# Nanobody replacements against a PadR domain

The target is the transcription regulator PadR N-terminal domain-containing protein from Actinomycetes.

Target sequence: MAANANGPKGTPQTVAVLRALLDSSTGEMYGTEICAAAGLASGTIHPILARLEGLGWLDSRWEDINPQERGRPRRRYYSLSTQGAESARVLVEQADERRARLQAMRPGLAGGAI

Starting nanobody, numbered sequentially along the chain: DVQLQASGGGSVQAGGSLRLSCVASQNIDSFGAIGWYRQVPGSQRERVALIVLDNIVYAGSVEGRFTISRDNAKNSIYLQMNNLKPEDSAVYYCRAIRYRSYWGQGTQVTVSS

Predicted starting complex, target first:
Amino acid sequence: MAANANGPKGTPQTVAVLRALLDSSTGEMYGTEICAAAGLASGTIHPILARLEGLGWLDSRWEDINPQERGRPRRRYYSLSTQGAESARVLVEQADERRARLQAMRPGLAGGAI
Amino acid sequence: DVQLQASGGGSVQAGGSLRLSCVASQNIDSFGAIGWYRQVPGSQRERVALIVLDNIVYAGSVEGRFTISRDNAKNSIYLQMNNLKPEDSAVYYCRAIRYRSYWGQGTQVTVSS
Repeated sequence: MAANANGPKGTPQTVAVLRALLDSSTGEMYGTEICAAAGLASGTIHPILARLEGLGWLDSRWEDINPQERGRPRRRYYSLSTQGAESARVLVEQADERRARLQAMRPGLAGGAI
Repeated sequence: DVQLQASGGGSVQAGGSLRLSCVASQNIDSFGAIGWYRQVPGSQRERVALIVLDNIVYAGSVEGRFTISRDNAKNSIYLQMNNLKPEDSAVYYCRAIRYRSYWGQGTQVTVSS
């Protein structure tokens, strides 16, 4: 099965992770924060983060702590690289545009919140 | 180190067609974003068509007239430009994005009335 290379995927889950990072007030987030902001489980976000980092869209750093002294693992913080932020905005804006177009195609009385 | 070679520009009358090509020195599947930008003298480069992950995004001004495509076996992307207008006249650049942005040298498109 040497020829079945998957290109990168812009799934709704990937868009949710990118939106969370774009909206981050501090500019960086660790895994638990990303899960909460994206509404996704840890098992879903970690493959996404690894793929995005491999594409150069994320930078990451480890906390500068000694885990044995703190009694916990080091946290890995993620941030969008300059190039990743630009690409993420393009993808998120397209997703928002599609949603707005679909909502406009259903202009019924229930189009608002109620 | 990534090199991009853009070609296919030229002069055409309004309503005509051109096809741009860009050949990359590496496998284009390794880029999270790859596509075409254009620049008119005195303006910033503007996005024309971009493949972002597995999604295609077009500028509104070219939607329906331009088609971006890729050929992984040839490490190439293409821009088919139909129904060309004088306002499409520009230098067209291919761009590939990974850890940094890589740009081709550009190819001139001139559309006369």

All structures and binding outcomes here are computed predictions rather than experimental measurements.

## L53→G / D54→S

How do two smaller side chains in CDR2 compare with the start?

Result: The mutant ranks far worse and has no reliable binding pose. Binder L53 lies against target P8, K9, G10, W57 and L91, while binder D54 hydrogen-bonds to the target backbone at P8 and G10. Removing leucine's hydrophobic bulk probably costs packing, though serine may also contribute.

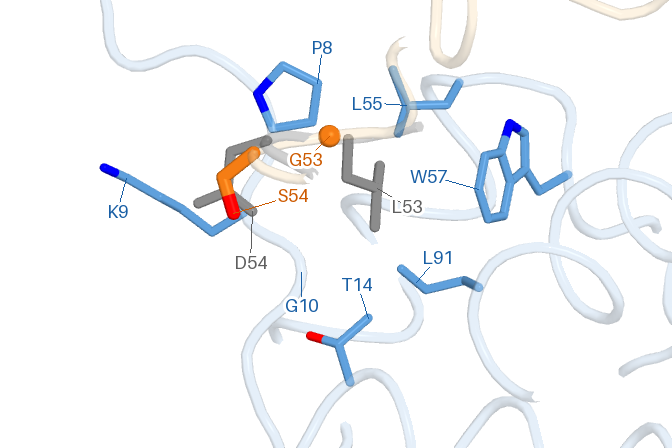
L53→G / D54→S on the earlier pose, with old side chains gray, new ones orange and target residues, including P8, G10 and W57, blue. The close-ups each come from a single predicted structure, whose polar contacts are dashed; the text follows the consensus of the predictions, so the two can differ.

## D29→Y / L53→A

What happens with tyrosine in CDR1 and alanine in CDR2?

Result: The calculation strongly disfavors the pair and cannot place it confidently. Binder D29 only grazes target P8, so the likelier cause is alanine's inability to fill the space binder L53 occupies.

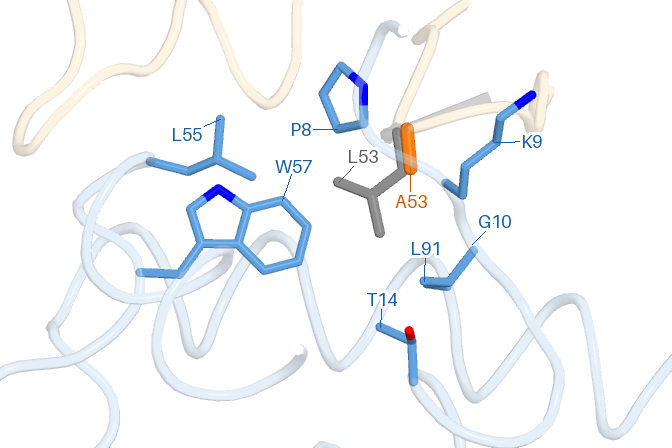
L53→A on the earlier pose, near target G10, W57 and L91.

## S30→V / N55→M

How do hydrophobic replacements for two polar CDR residues fare?

Result: This mutant ranks better and becomes the current lead. Binder M55 keeps asparagine's contact with target L91 and extends to target Q94 and R98, while V30, like serine, only brushes target L55. Binder R98 gains a hydrogen bond to the target's G54 backbone, and binder D54 loses its bond to target P8. Methionine's reach may help, but its effect is not isolated.

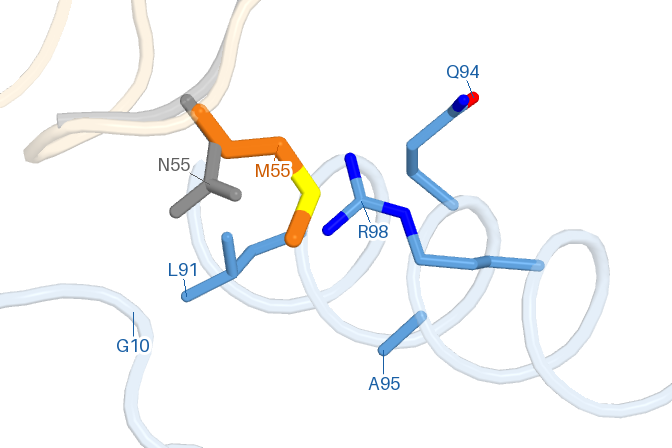
N55→M beside target L91, Q94 and R98.

## D54→W / R95→K

What follows from tryptophan in CDR2 and lysine in CDR3?

Result: The mutant falls far behind in the prediction, without a dependable pose. In the current lead, binder D54 touches target K9 and bonds to the G10 backbone, and binder R95 forms a salt bridge with target E86. Tryptophan may crowd the loop, or the shorter lysine may pair less well.

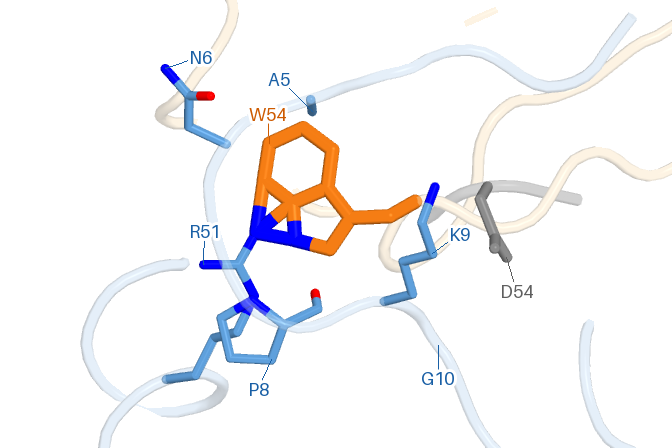
D54→W near target P8, K9 and G10.

## V52→T / Y99→F

Does it matter if CDR2 gains a hydroxyl and CDR3 loses one?

Result: The pair ranks far worse, and its placement is uncertain. Binder V52 nestles against target W57, V90 and L91, a hydrophobic patch that plausibly suits threonine poorly. Binder Y99 rests on target G56, and its lost hydroxyl could also matter.

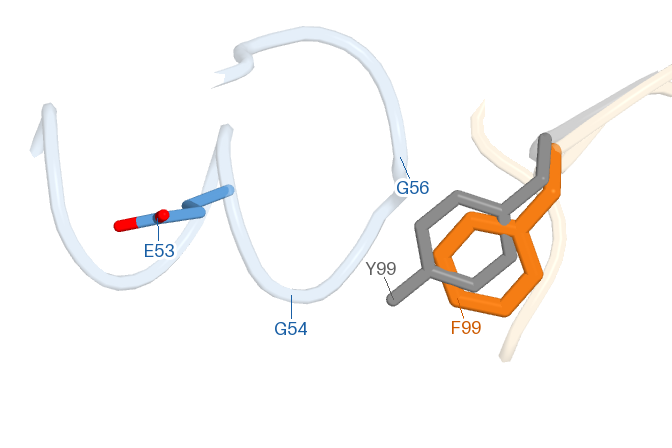
Y99→F on the earlier pose, near target E53, G54 and G56.

## D29→Y / L53→R

How does arginine in CDR2 fare alongside tyrosine in CDR1?

Result: Binding is predicted to be much weaker, with no trustworthy pose. Binder D29 merely skims target A5. Arginine puts a charge where binder L53 meets target W57 and L91, which is probably unfavorable.

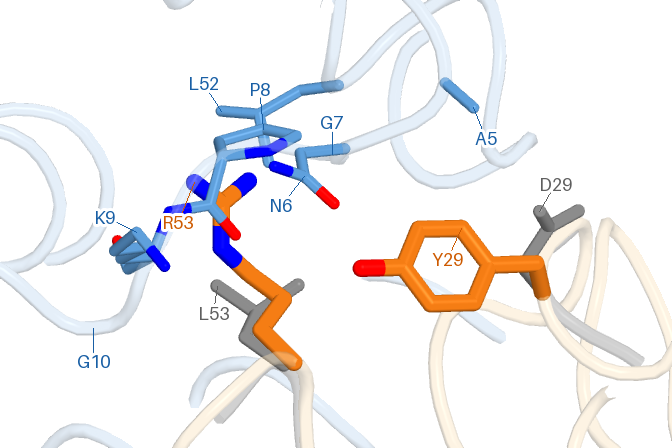
D29→Y / L53→R on the earlier pose, near target A5, P8 and G10.

## I97→F / R100→Y

What do two aromatic replacements in CDR3 do?

Result: They are heavily disfavored by the calculation, which finds no convincing pose. Binder I97 sits against target Q83, and binder R100 lightly touches it. The rings may fit poorly there, and a positive charge is also lost.

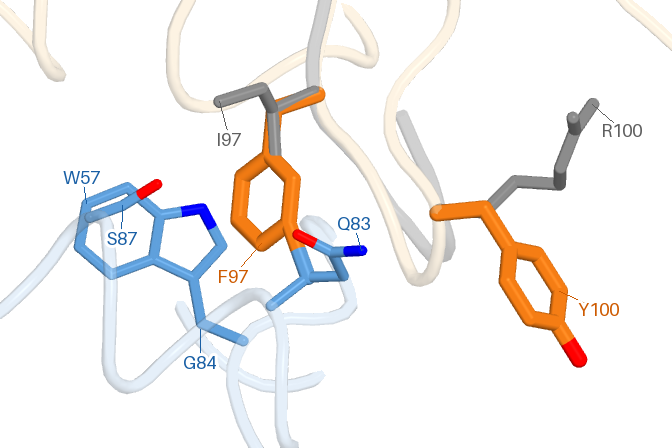
I97→F / R100→Y near target W57, Q83 and S87.

## G32→P / S101→D

What is the effect of proline in CDR1 with aspartate in CDR3?

Result: The mutant ranks far worse and cannot be positioned reliably. Binder G32 only grazes target L55 and W57, as binder S101 does target Q83. These faint contacts do not explain the outcome, though proline could distort the loop.

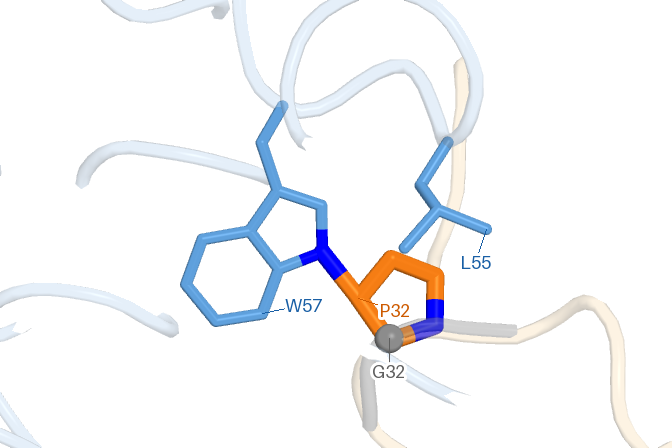
G32→P beside target L55 and W57.

## V57→D / Y99→F

How does aspartate in CDR2 combine with phenylalanine in CDR3?

Result: This pair comes out far behind in the prediction, lacking a credible pose. Binder V57 lies on target V90 and Q94, where a charge may be costly. Y99→F again alters the residue facing target G56, so it could share responsibility.

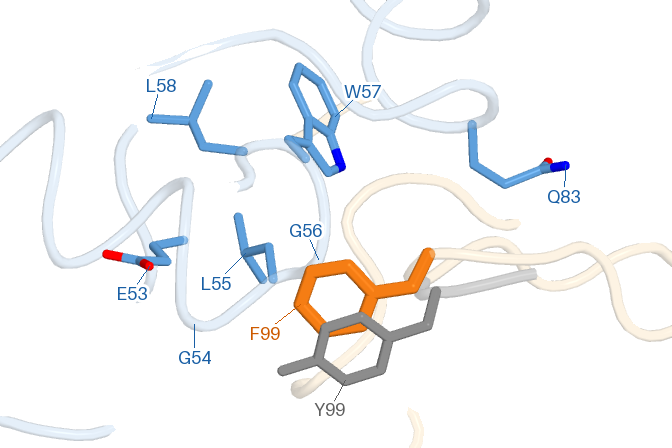
Y99→F on the earlier pose, near target L55, G56 and W57.

## V30→A / Y99→R

What comes of alanine in CDR1 and arginine in CDR3?

Result: The mutant is predicted to bind more tightly and becomes the current lead. Binder R99 trades tyrosine's contact with target G56 for a salt bridge to target D59. A30, like valine, hardly touches target L55, making the charge pair the likelier source of the gain.

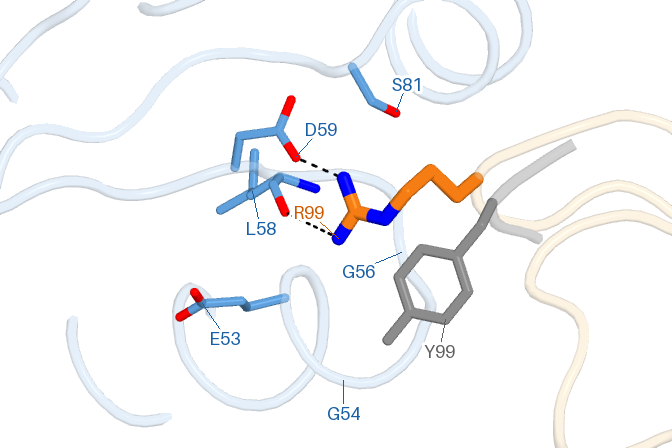
Y99→R near target G56 and D59.

## R99→K / R100→E

How do lysine and glutamate compare with these CDR3 arginines?

Result: They rank about the same, so the current lead stays. Binder K99 keeps the bridge to target D59 and touches target G56 and S81, suggesting that either positive side chain can serve. E100 remains marginal beside target Q83. Binder D54 regains its backbone bond to target P8, while binder R98 and S101 lose hydrogen bonds to target G54 and Q83.

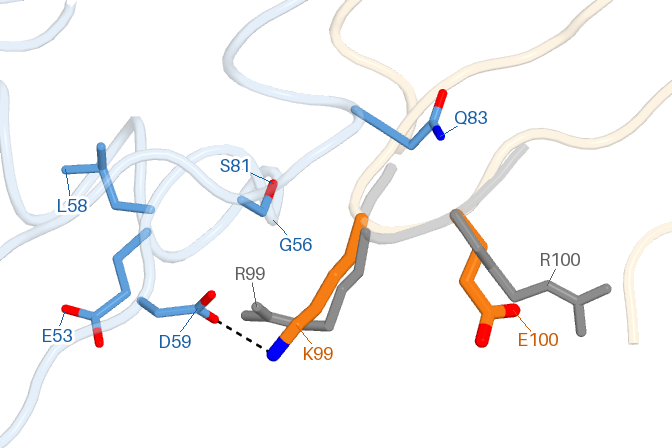
R99→K / R100→E near target D59, S81 and Q83.

## A30→S / V57→I

What happens when CDR1 regains serine and CDR2 takes isoleucine?

Result: The mutant ranks worse. Binder S30 still just brushes target L55, and I57 meets target V90 and Q94 as valine does. However, binder D54, R98 and S101 lose hydrogen bonds to target G10, G54 and Q83, respectively, perhaps through a small shift in pose.

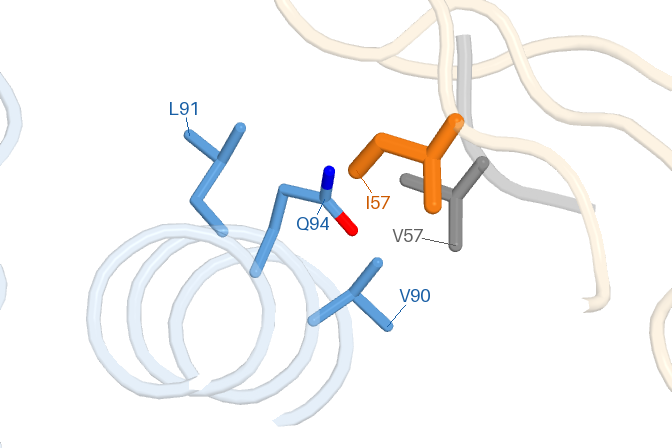
V57→I beside target V90, L91 and Q94.

## D29→P / G32→K

How do proline and lysine fare together in CDR1?

Result: The calculation strongly disfavors them and settles on no firm pose. Binder D29 and G32 only skim target L55, with G32 also near target W57. Those contacts explain little, but a changed loop shape or crowding by lysine is possible.

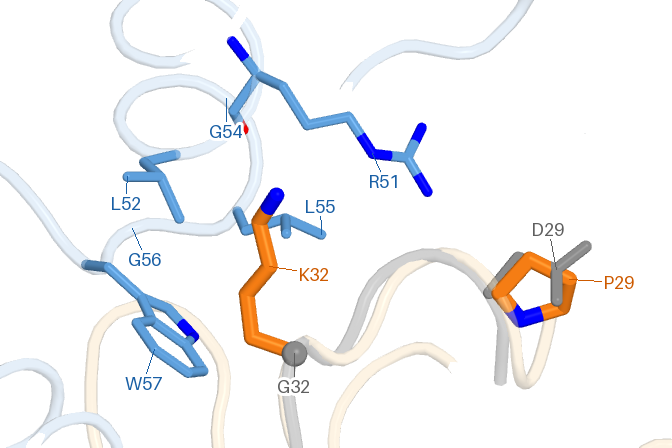
D29→P / G32→K on the earlier pose, near target L55 and W57.

## R98→W / R99→H

What do tryptophan and histidine do in CDR3?

Result: This mutant comes out behind in the prediction. Binder W98 keeps a hydrogen bond to the target's G54 backbone and adds packing on target L55. But H99, shorter and mostly uncharged, loses the bridge to target D59, and binder R95 and S101 lose their bonds to target Q83. These losses probably outweigh the added packing.

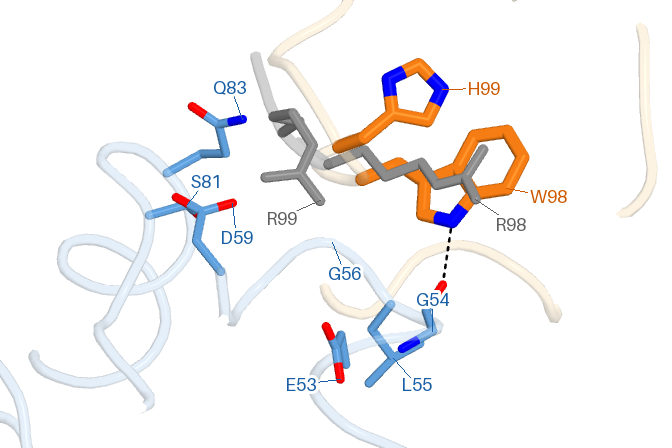
R98→W / R99→H near target G54, L55 and D59.

## M55→N / R98→M

How does restoring asparagine in CDR2 combine with methionine in CDR3?

Result: The pair is favored by the calculation and becomes the current lead. Binder M98 gives up arginine's bond to target G54, but rests on target L55 and hydrogen-bonds through its backbone to target W57. Binder N55 keeps target L91 and loses Q94. Binder A33 and L50 now meet target W57 and V90, and a backbone bond from binder L53 to target G10 replaces the one from D54. Broader hydrophobic packing plausibly explains the gain, though neither replacement is tested alone.

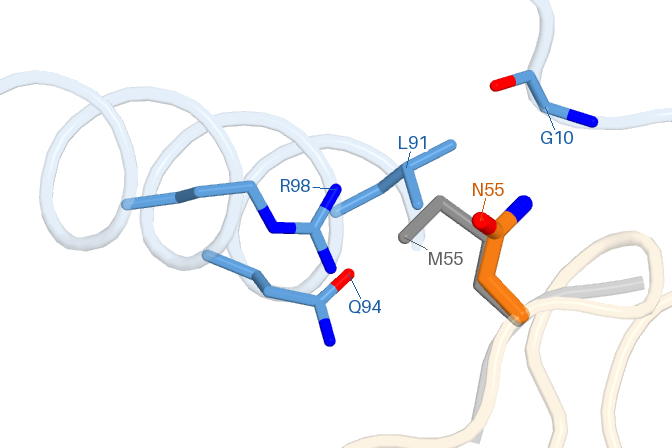
M55→N near target L91 and Q94.

## F31→I / L53→E

What follows from isoleucine in CDR1 and glutamate in CDR2?

Result: The mutant ranks far worse, with no dependable pose. Binder F31 scarcely contacts target L55, though it may support its own loop. Glutamate brings charge to where binder L53 packs against target W57 and L91, probably a poor match.

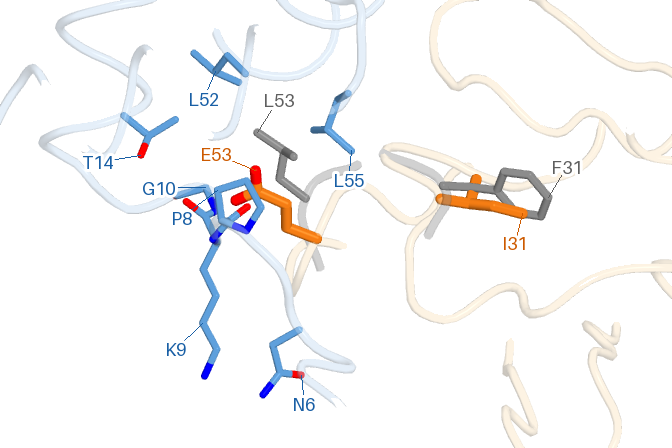
F31→I / L53→E on the earlier pose, near target K9, G10 and L55.

## I97→L / M98→T

How do leucine and threonine fare in CDR3?

Result: Binding is predicted to be weaker. Binder L97 contacts target E86 instead of Q83, and the shorter T98 loses methionine's packing on target L55 and backbone bond to target W57. Binder A33 also leaves W57. Binder R99 swaps its backbone bond with target L55 for bonds to G56 and L58, and binder S101 packs on target Q83, apparently too little to compensate.

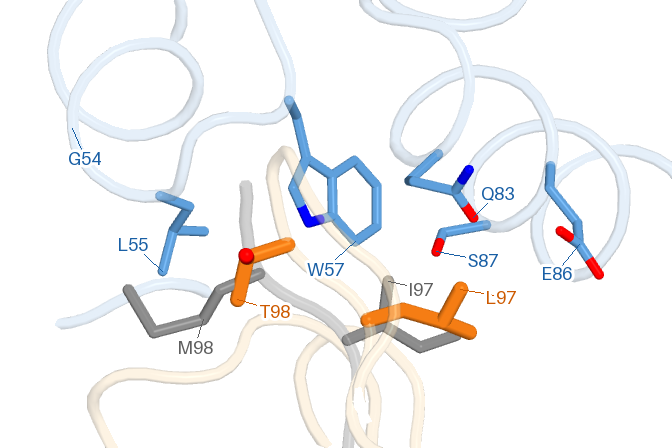
I97→L / M98→T near target L55, W57, Q83 and E86.

## L50→R / R95→K

What is the effect of arginine in CDR2 with lysine in CDR3?

Result: The mutant lands far behind in the prediction and has no reliable pose. Binder L50 lies against hydrophobic target V90, which may suit arginine poorly. Binder R95 bonds to target Q83 and E86, an arrangement lysine may not reproduce.

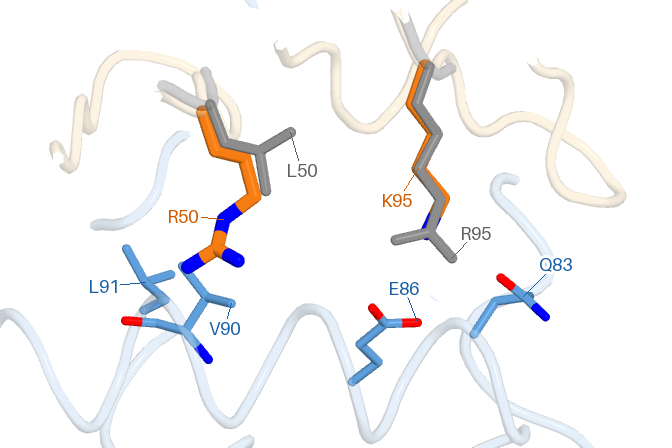
L50→R / R95→K on the earlier pose, near target Q83, E86 and V90.

## The final design

The best design overall is the M55→N / R98→M mutant, which differs from the start by S30→A / R98→M / Y99→R. It ranks far better than the start, and its interface is predicted with confidence.

Final sequence: DVQLQASGGGSVQAGGSLRLSCVASQNIDAFGAIGWYRQVPGSQRERVALIVLDNIVYAGSVEGRFTISRDNAKNSIYLQMNNLKPEDSAVYYCRAIMRRSYWGQGTQVTVSS

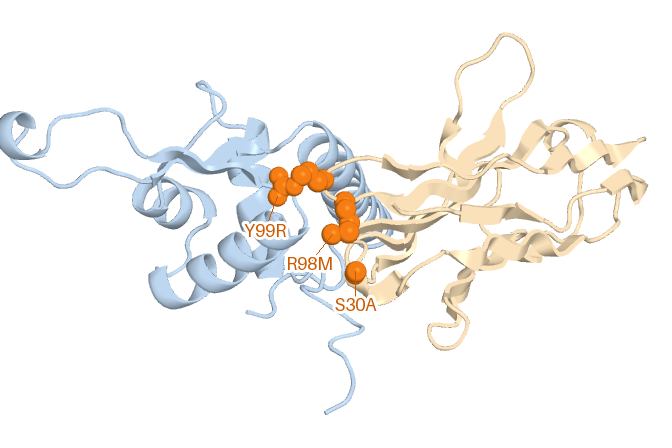
The final complex, with target pale blue, binder pale orange and side chains that differ from the start as orange spheres.

## What the target wants

Because replacements come in pairs, individual preferences are inferences. The predictions favor hydrophobic side chains against target W57, V90 and L91, supplied by binder A33, L50, V52, L53 and V57. Leucine at 53 stands out, as every mutant that shrinks or charges it ranks far worse. The backbones of binder L53 and I56 add hydrogen bonds to target G10 and Q94.

In CDR3, the predictions favor arginine at 95 for target Q83 and E86, isoleucine at 97 and serine at 101 beside Q83, methionine at 98 against target L55, and arginine or lysine at 99 for target D59.

They argue against polar or charged replacements on the hydrophobic patch, lysine at binder 95 and loss of the positive charge at 99. Proline in CDR1 and aromatic replacements at binder 54, 97 or 100 also appear only in strongly disfavored mutants.